# A nanobody against the DUF1934 domain-containing protein of the Terrabacteria group

Target sequence: MKKQIQIHFSLGQINGSSTLFNVDGFVEEHVHFKRIIFVEPSDDNAKTVIDIYDDNRVIINRFGKIHTKMVYILNEETLATLKTDFGYEVSMSNYTHELRIESNLLAITYQTLSDKEQGGHHKLLITWEK

Starting nanobody, numbered sequentially along the chain: QVQLVESGGGLVQAEGSLRLSCLVSGDTFDNSVLGWYRQAPGKQREFVARINNIGNASYADSVRGRFTISKDNSKKTLYLQMGSLQPEDTAVYYCRLLGSGKYWGQGTQVTVSS

Computed backbone of the complex, before any changes:
């Protein structure tokens, strides 16, 4: 059952600028995961789907001009992928340094690892309310 | 299910070379990130090298310039070419495929004598 919620979104780098927005969205309760769905207030109107599993695995799919899939597992190296409409796909390693899951809050500190990009942690904070 | 089988380990003299192979079963090889890790006795498992689906590779500082990671999508095989081997490279080497599951191979022993 979908329930309408208000979402507060923050994504940025430590000691850098943040992207902030508030948007209406939905929460769904499933047997083994909670799903949060919203459309970003961006030029491509990307749809974001966040699945928070009972085993504390988090999967975020963003469906915009570029489809991104991020897997977050605390203190683990996981797969991140980007795919264009034209079928070009790039896979990267992701590492989750902090993962906090509460009934109305998701906070993730993570770093996408490449051979040249080992600096800068990203912080994602999402809260929601009825 | 993904299975990973490492091979190519053995005993080699210092300054020698060795090529490790990892045969990966499953559908995700072509579009995943693959890597080599190693564990010396009494030490934690450490990163050695990784390669993504478009061929971008990265290396631990301790092996940069001596080791080369590569893959062959048609054979579903990941490789590690190891050159200028030193005794401190002695370890069990593991391959890994990133994906929805966390999978390791059984490992292959590399022993470098002085």
């Amino acid at each position: 059952m979908k329930k309408q919620i208000q979402i507060h979104f923050s994504l940025g780098q430590i000691n850098g600028s943040s992207t902030l927005f508030n948007v209406d969205g939905f929460v769904e309760e499933h047997v083994h995961f909670k799903r949060i769905i919203f459309v970003e207030p961006s030029d491509d109107n990307a749809k974001t789907v966040i699945d928070i599993y009972d085993d504390n695995r988090v999967i975020i799919n963003r469906f915009g001009k570029i489809h991104t899939k991020m897997v977050y597992i605390l203190n683990e190296e996981t797969l991140a992928t980007l795919k264009t409409d034209f079928g070009y796909e790039v896979s990267m390693s992701n590492y989750t340094h902090e993962l906090r899951i509460e009934s109305n809050l998701l906070a993730i500190t993570y770093q996408t690892l490449s051979d040249k990009e080992q600096g800068g942690h990203h912080k994602l904070l999402i809260t929601w309310e009825k | 299910q993904v299975q990973l089988v490492e091979s190519g380990g053995g005993l080699v003299q210092a300054e020698g070379s060795l090529r490790l192979s990892c045969l990966v079963s499953g559908d995700t090889f072509d579009n995943s990130v693959l890597g080599w890790y190693r564990q010396a006795p009494g030490k934690q498992r450490e990163f050695v090298a990784r390669i993504n689906n478009i061929g971008n590779a990265s290396y631990a500082d301790s092996v940069r310039g001596r080791f080369t990671i590569s893959k062959d999508n048609s054979k579903k095989t990941l490789y590690l070419q190891m050159g200028s081997l030193q005794p401190e490279d002695t370890a069990v080497y593991y391959c890994r495929l990133l994906g929805s599951g966390k999978y390791w191979g059984q490992g292959t022993q590399v022993t470098v004598s002085s």

All structures and binding effects described here are predicted by computation, not measured in experiments.

## CDR1, CDR2 and the target strand around Ser91

Round 1 tries I54L+S58D+S100D, and predicted affinity is essentially unchanged. Binder Leu54 rests on target Val90 as isoleucine did, while binder position 58 trades target Asp115 for Leu113. The new Asp100 packs against target Ile59 and forms a salt bridge with Lys69. Target Ser91 gains hydrogen bonds with binder Asn53 but loses its bond to binder Asn31. With no net gain, the starting design stays.

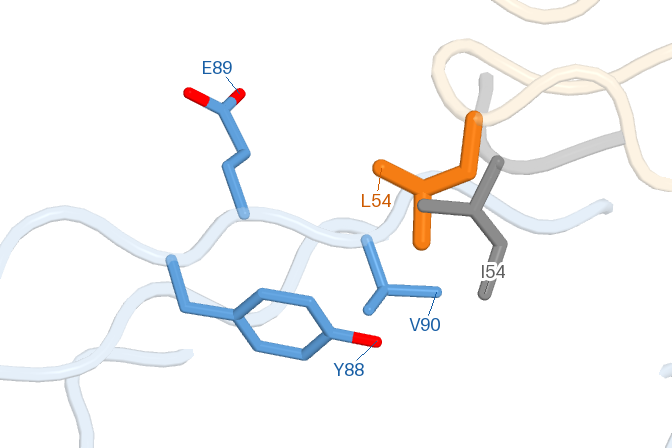
I54L beside target Tyr88, Glu89 and Val90, with the old side chain in gray, the new one in orange and target residues in blue. The close-ups each come from a single predicted structure, whose polar contacts are dashed; the text goes by what most predictions agree on, which may be fewer bonds.

In round 2, R50V+I54R+R96P decreases predicted affinity sharply, and the variant cannot be placed reliably on the target. Binder Arg50 and Arg96 both formed salt bridges with target Glu77, which neither valine nor proline can replace. Putting a charge beside the hydrophobic target Val90 may add to the cost.

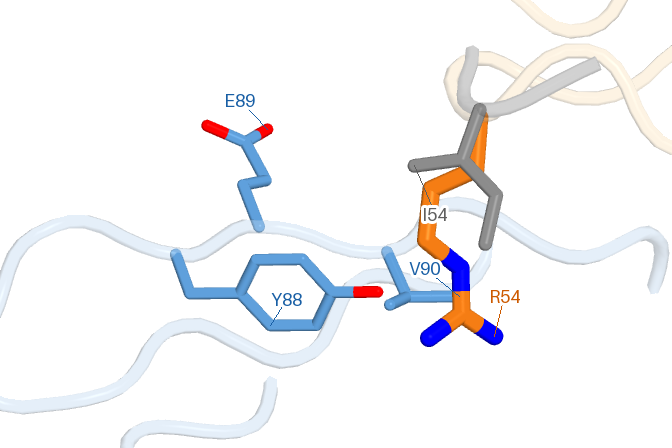
I54R, laid onto the earlier pose, near target Glu89 and Val90.

Round 3, N31I+S32A+N53F, also brings a large decrease in predicted affinity and leaves the binding mode uncertain. Binder Asn31 lay against target Glu89, and binder Asn53 hydrogen-bonded to the backbone of target Glu89 and Ser91. An amide suits exposed strand backbone, whereas a phenyl ring cannot make those bonds, a likely part of the loss.

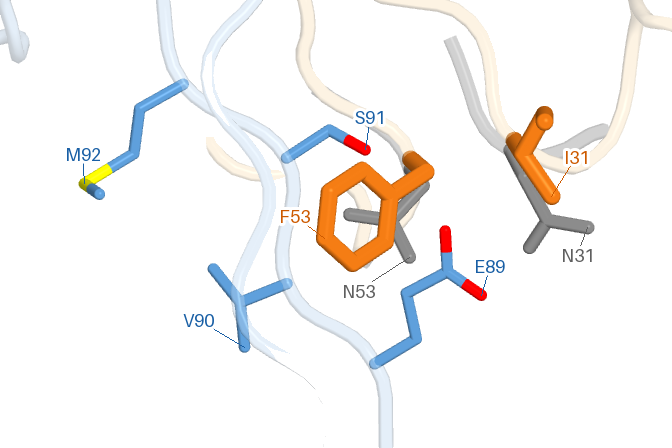
N53F and N31I, laid onto the earlier pose, along target Glu89 to Met92.

With S32V+V33I+R50Q in round 4, predicted affinity decreases steeply, and no dependable complex emerges. Glutamine removes the charge that binder Arg50 paired with target Glu77. Binder Val33 sat against target Leu79, Ser91 and Met92, where isoleucine may fit less well, but the effects cannot be separated.

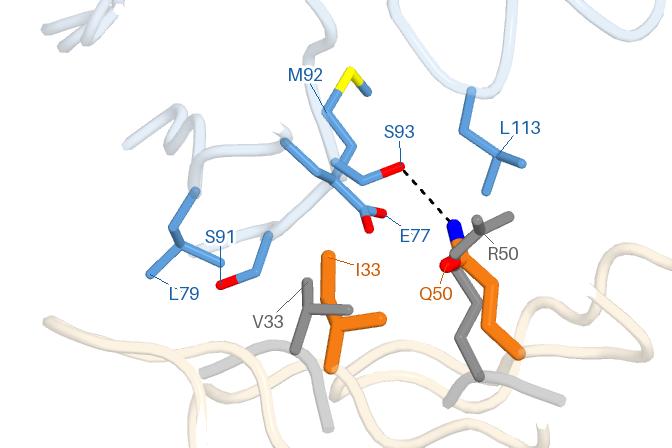
V33I and R50Q with target Glu77, Leu79, Met92 and Ser93.

Round 5 introduces S32N+S58D+L98A, and predicted affinity increases. Binder Ser32 only grazed the target, while Asn32 packs against target Leu79 and takes over from binder Asn31 in making a backbone hydrogen bond to target Ser91. Binder Asn53 adds bonds to the same serine. Binder Ala98 keeps target Leu79 but gives up leucine's packing on Glu77, Thr78 and Ser93, and binder position 58 stays against target Asp115. Better seating along the strand may explain the gain, although Asn53 made the same added bonds in round 1 without a net benefit. All three mutations are carried forward.

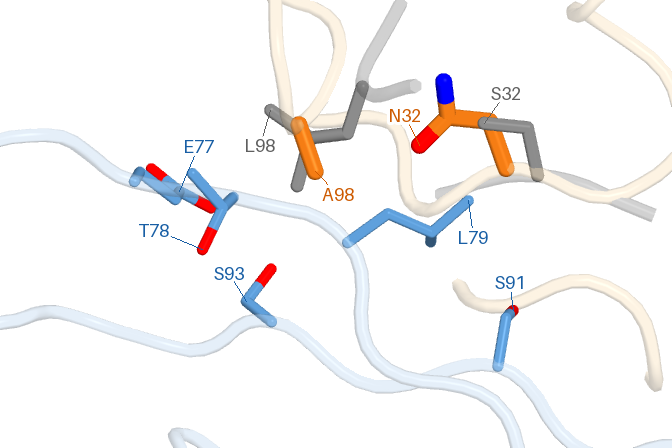
L98A and S32N with target Glu77, Thr78, Leu79 and Ser91.

Round 6 adds N52S+D58A+S100N to this design, and predicted affinity decreases greatly, with no trustworthy placement on the target. Binder Asn52 hydrogen-bonded to the backbone of target Ser91, and the shorter serine may not reach. Alanine also trims the binder side chain that touched target Asp115, while binder Ser100 had no stable contact to lose.

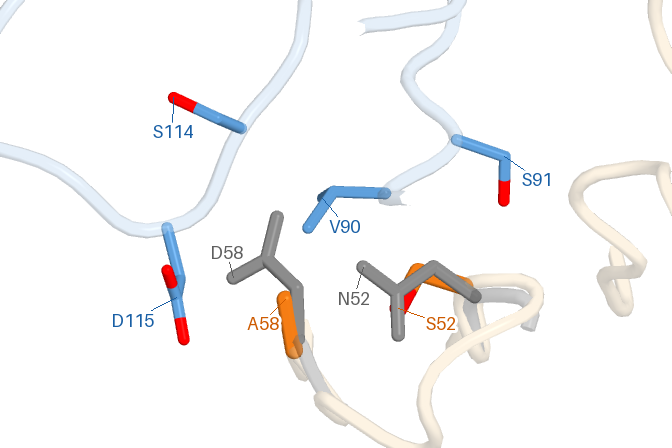
D58A and N52S, laid onto the earlier pose, near target Ser91 and Asp115.

I54W+A57R, in round 7, causes a large decrease in predicted affinity. The complex is too uncertain to read, but tryptophan may be too bulky for the spot where binder Ile54 met target Val90. Binder Ala57 only brushed target Asp115, so its contacts say little about the arginine.

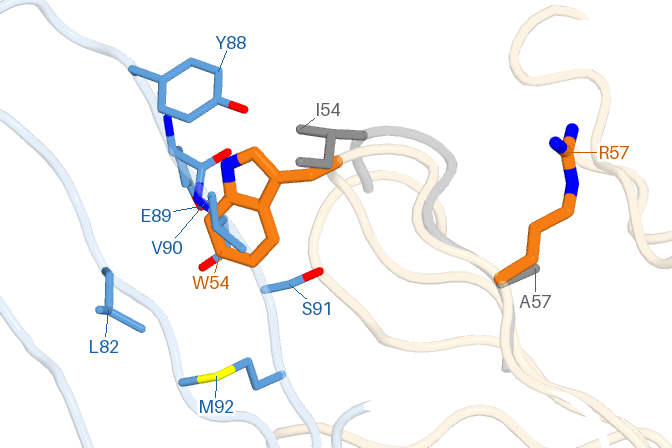
I54W and A57R, laid onto the earlier pose, near target Leu82, Tyr88 and Val90.

## CDR3 and the charged surface around target Glu77

Round 8 tests G99I+G101R: predicted affinity decreases sharply, and the nanobody finds no well-defined position. In the best design so far, binder Gly99 makes a backbone-to-backbone hydrogen bond with target Glu77, and a branched side chain could obstruct so close an approach. Binder Gly101 had only a glancing contact with target Glu76.

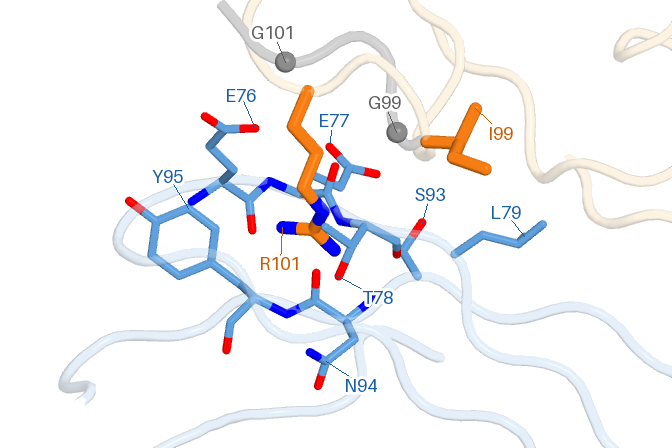
G99I and G101R, laid onto the earlier pose, near target Glu76 to Leu79.

For I54A+D58S+R96N in round 9, predicted affinity decreases strongly and the binding mode is unresolved. Alanine removes most of the binder side chain that covered target Val90, and D58S restores the starting residue. Binder Arg96 only skims target Glu77 at this stage, though its positive charge may still matter near that acidic surface.

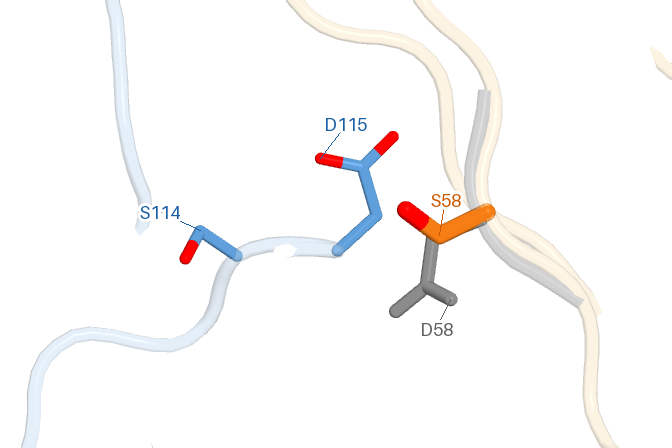
D58S, laid onto the earlier pose, beside target Ser114 and Asp115.

Round 10 makes N56Q+G101R+K102I, which increases predicted affinity. Binder Arg101 reaches target Asp55 for a salt bridge and packs against target Arg57 despite their like charges. Binder Ile102 packs on target Thr78, where lysine merely grazed Glu76, and binder position 56 has no steady contact before or after. Elsewhere, binder Arg96 gains a salt bridge with target Glu76 and packing on Glu77, and binder Asn52 settles against target Ser91.

All three mutations are kept. Since G101R is accommodated here, G99I looks the likelier cause of the loss in round 8.

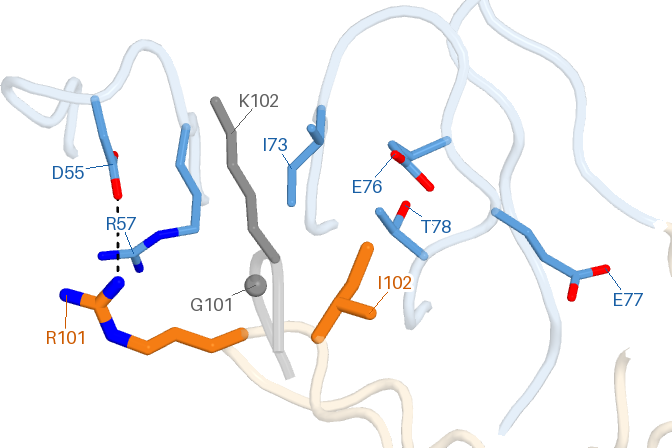
G101R and K102I, with the old binder laid onto the new pose, near target Asp55, Arg57 and Thr78.

## The target's Leu79 patch and Lys69

In round 11, V33L+S100D produces a large increase in predicted affinity. Binder Val33 touched target Ser91 and Met92, whereas the longer leucine spans Leu79, Met92 and Ser93, probably filling this largely hydrophobic patch better. Binder Asp100 keeps a backbone hydrogen bond to target Arg57, turns serine's hydrogen bond with target Lys69 into a salt bridge and packs against Ile59. Binder Asn32 loses its backbone bond to target Ser91.

Both mutations enter the best design so far. S100D was also part of the neutral round 1, so the gain may depend on Leu33, on the remodelled CDR3 or on both.

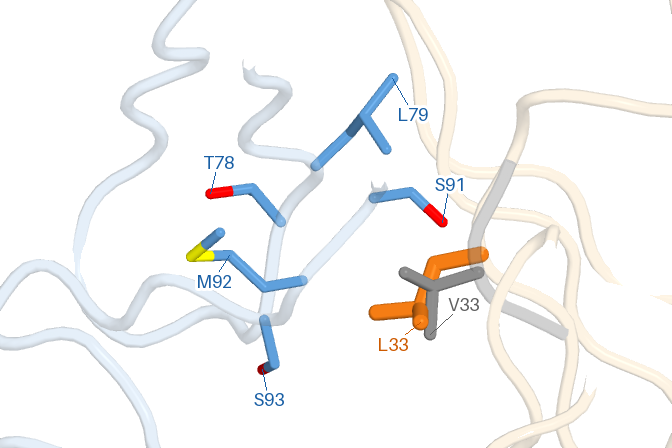
V33L with target Leu79, Ser91, Met92 and Ser93.

Round 12 applies R50Q+D100L+I102L, and predicted affinity decreases steeply, leaving no reliable model of the complex. The binder gives up the charges that paired with target Glu77 and Lys69. That probably matters more than reshaping binder Ile102, which by now rests against target Ile73 and Glu76.

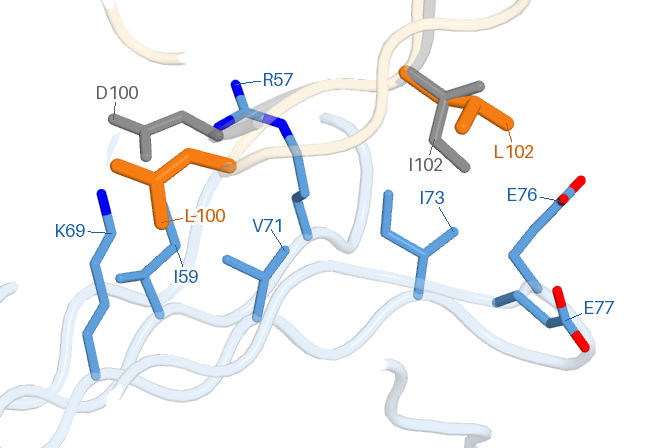
D100L and I102L, laid onto the earlier pose, near target Ile59, Lys69, Ile73 and Glu76.

With L33N+G99I in round 13 comes a large decrease in predicted affinity, and the binding position is uncertain. Asparagine is close to leucine in size but polar, a poor match for target Leu79 and Met92. Binder Gly99 lightly touches target Val71 and Leu79 and, as in round 8, there may be no room for isoleucine.

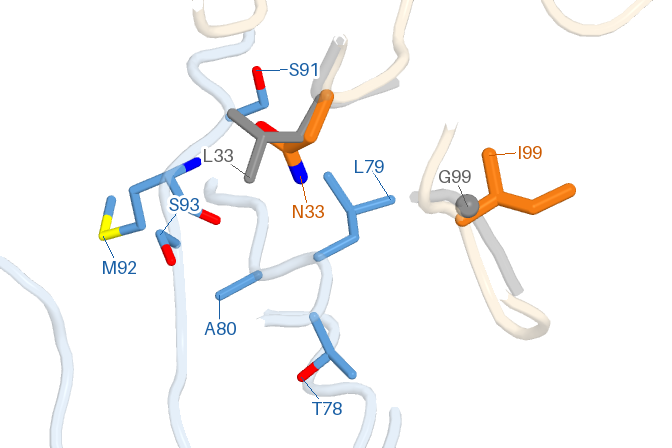
L33N and G99I, laid onto the earlier pose, near target Leu79, Met92 and Ser93.

Round 14, N31T+L33I+N53R, decreases predicted affinity greatly. Binder Arg53 forms a salt bridge with target Glu89 and still bonds to its backbone, but lacks asparagine's hydrogen bonds to Ser91. Binder Ile33 misses target Met92, and binder Thr31 leaves Glu89. Packing by binder Asn52, Ile54 and Ile102 is lost or reduced too. The new charge pair apparently cannot make up for a looser fit along the strand.

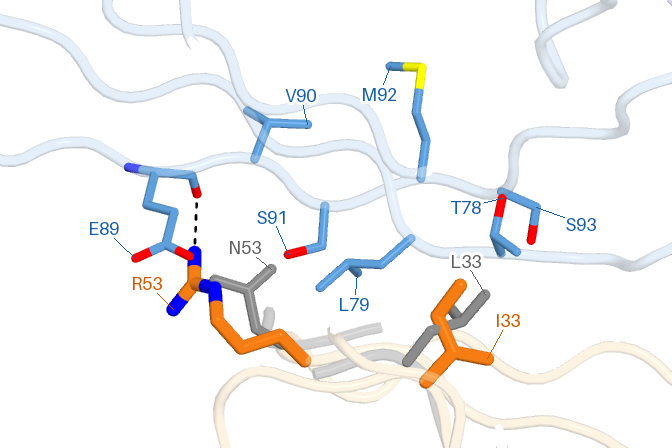
L33I and N53R with target Leu79, Glu89, Ser91 and Met92.

Under L33F+R50Y+D100Q in round 15, predicted affinity decreases sharply and no convincing complex forms. As in round 12, neutral residues replace the binder's salt-bridge partners for target Glu77 and Lys69. The rigid ring of binder Phe33 may also crowd the patch that leucine fitted.

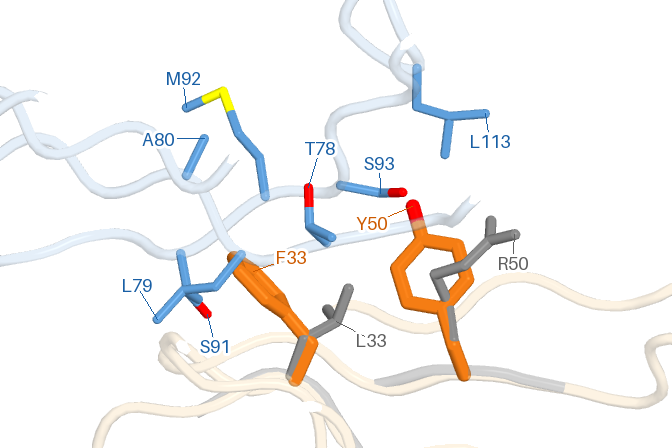
L33F and R50Y, laid onto the earlier pose, near target Leu79, Met92, Ser93 and Leu113.

## CDR3 from Arg96 to Arg101

Round 16 tries A98L+G99S+D100S, and predicted affinity decreases by a wide margin. Binder Leu98 regains packing on target Glu77, Thr78 and Leu79, but binder Ser99 hardly makes contact, and Ser100 loses aspartate's hold on target Arg57, Ile59 and Lys69. Binder Arg96 switches its salt bridge from target Glu76 to Glu77. At target Ser91, binder Asn53 loses some hydrogen bonding as Asn31 regains its bond. The pattern resembles the starting interface, suggesting that the added packing does not repay what is lost.

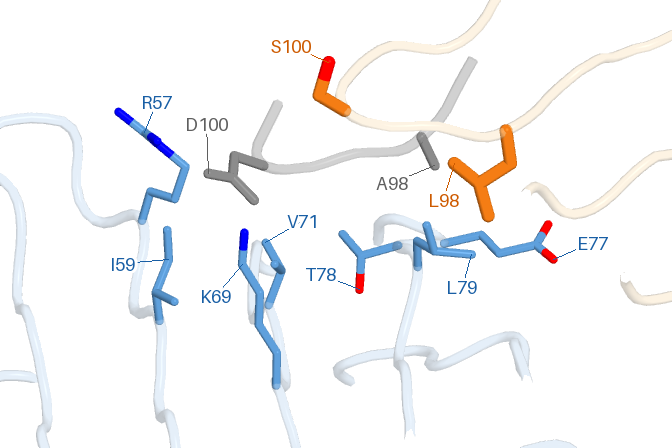
A98L and D100S with target Arg57, Ile59, Lys69, Glu77 and Leu79.

N53I+R96K+R101S, in round 17, strongly decreases predicted affinity. Binder Lys96 preserves the salt bridge to target Glu76 and the bond to the Glu77 backbone, so the other mutations are likelier causes. Binder Ile53 packs on target Leu79 and Ser91 without hydrogen bonds, and its neighbour Ile54 leaves target Val90. Binder Ser101 hydrogen-bonds to target Arg57 but cannot form the salt bridge with Asp55.

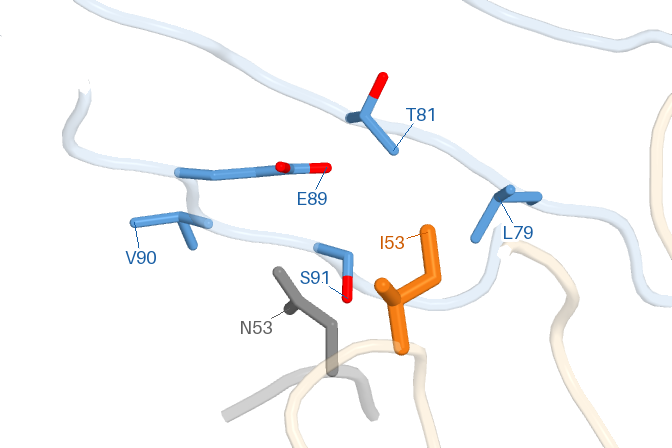
N53I with target Leu79, Glu89, Val90 and Ser91.

Round 18 combines N31K+R96I+A98T, and predicted affinity decreases heavily, with no clear binding mode. Isoleucine cannot reproduce the salt bridge from binder Arg96 to target Glu76, and binder Thr98 may crowd target Glu77 to Leu79. Any attraction between binder Lys31 and target Glu89 appears insufficient to compensate.

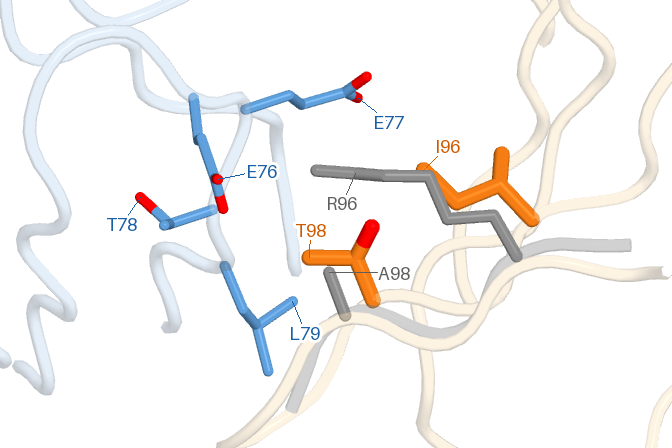
A98T and R96I with target Glu76, Glu77, Thr78 and Leu79.

## The whole interface

The best design overall comes from round 11. It carries S32N+V33L+N56Q+S58D+L98A+S100D+G101R+K102I, its interface is modelled with confidence, and its predicted affinity is far higher than that of the starting nanobody.

Final sequence: QVQLVESGGGLVQAEGSLRLSCLVSGDTFDNNLLGWYRQAPGKQREFVARINNIGQADYADSVRGRFTISKDNSKKTLYLQMGSLQPEDTAVYYCRLAGDRIYWGQGTQVTVSS

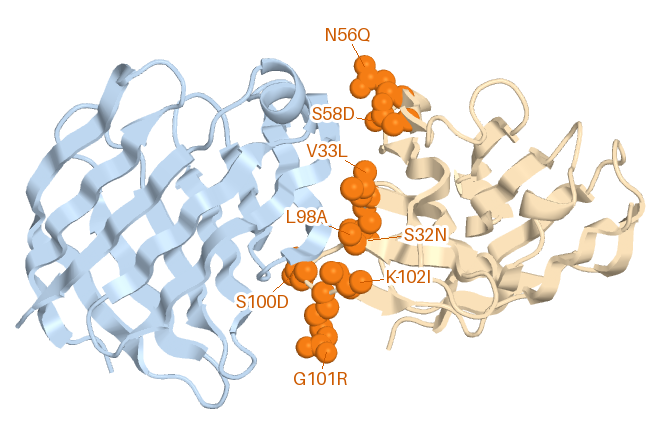
The final complex, with the target in pale blue, the binder in pale orange and side chains that differ from the start as orange spheres.

Because every round changes several residues, the preferences of single positions are inferences. Along the target strand from Glu89 to Ser93, the predictions favor asparagines at binder positions 52 and 53 to hydrogen-bond with the backbone. Beside them they favor medium-sized aliphatic side chains: binder Leu33 on target Leu79 and Met92, and isoleucine, or perhaps leucine, at position 54 on target Val90.

Around this core, the predictions favor matched charges. Binder Arg50 pairs with target Glu77, which also accepts a hydrogen bond from binder Tyr37, while binder Arg96, Asp100 and Arg101 pair with target Glu76, Lys69 and Asp55, respectively. Binder Ile102 adds packing on target Ile73, and positions 98 and 99 fare best when small.

The changes to avoid, on these predictions, are neutralizing the binder's salt-bridge residues, replacing Asn52 or Asn53, putting a polar or aromatic residue at position 33, moving position 54 far from isoleucine in size or charge, and adding bulk at Gly99.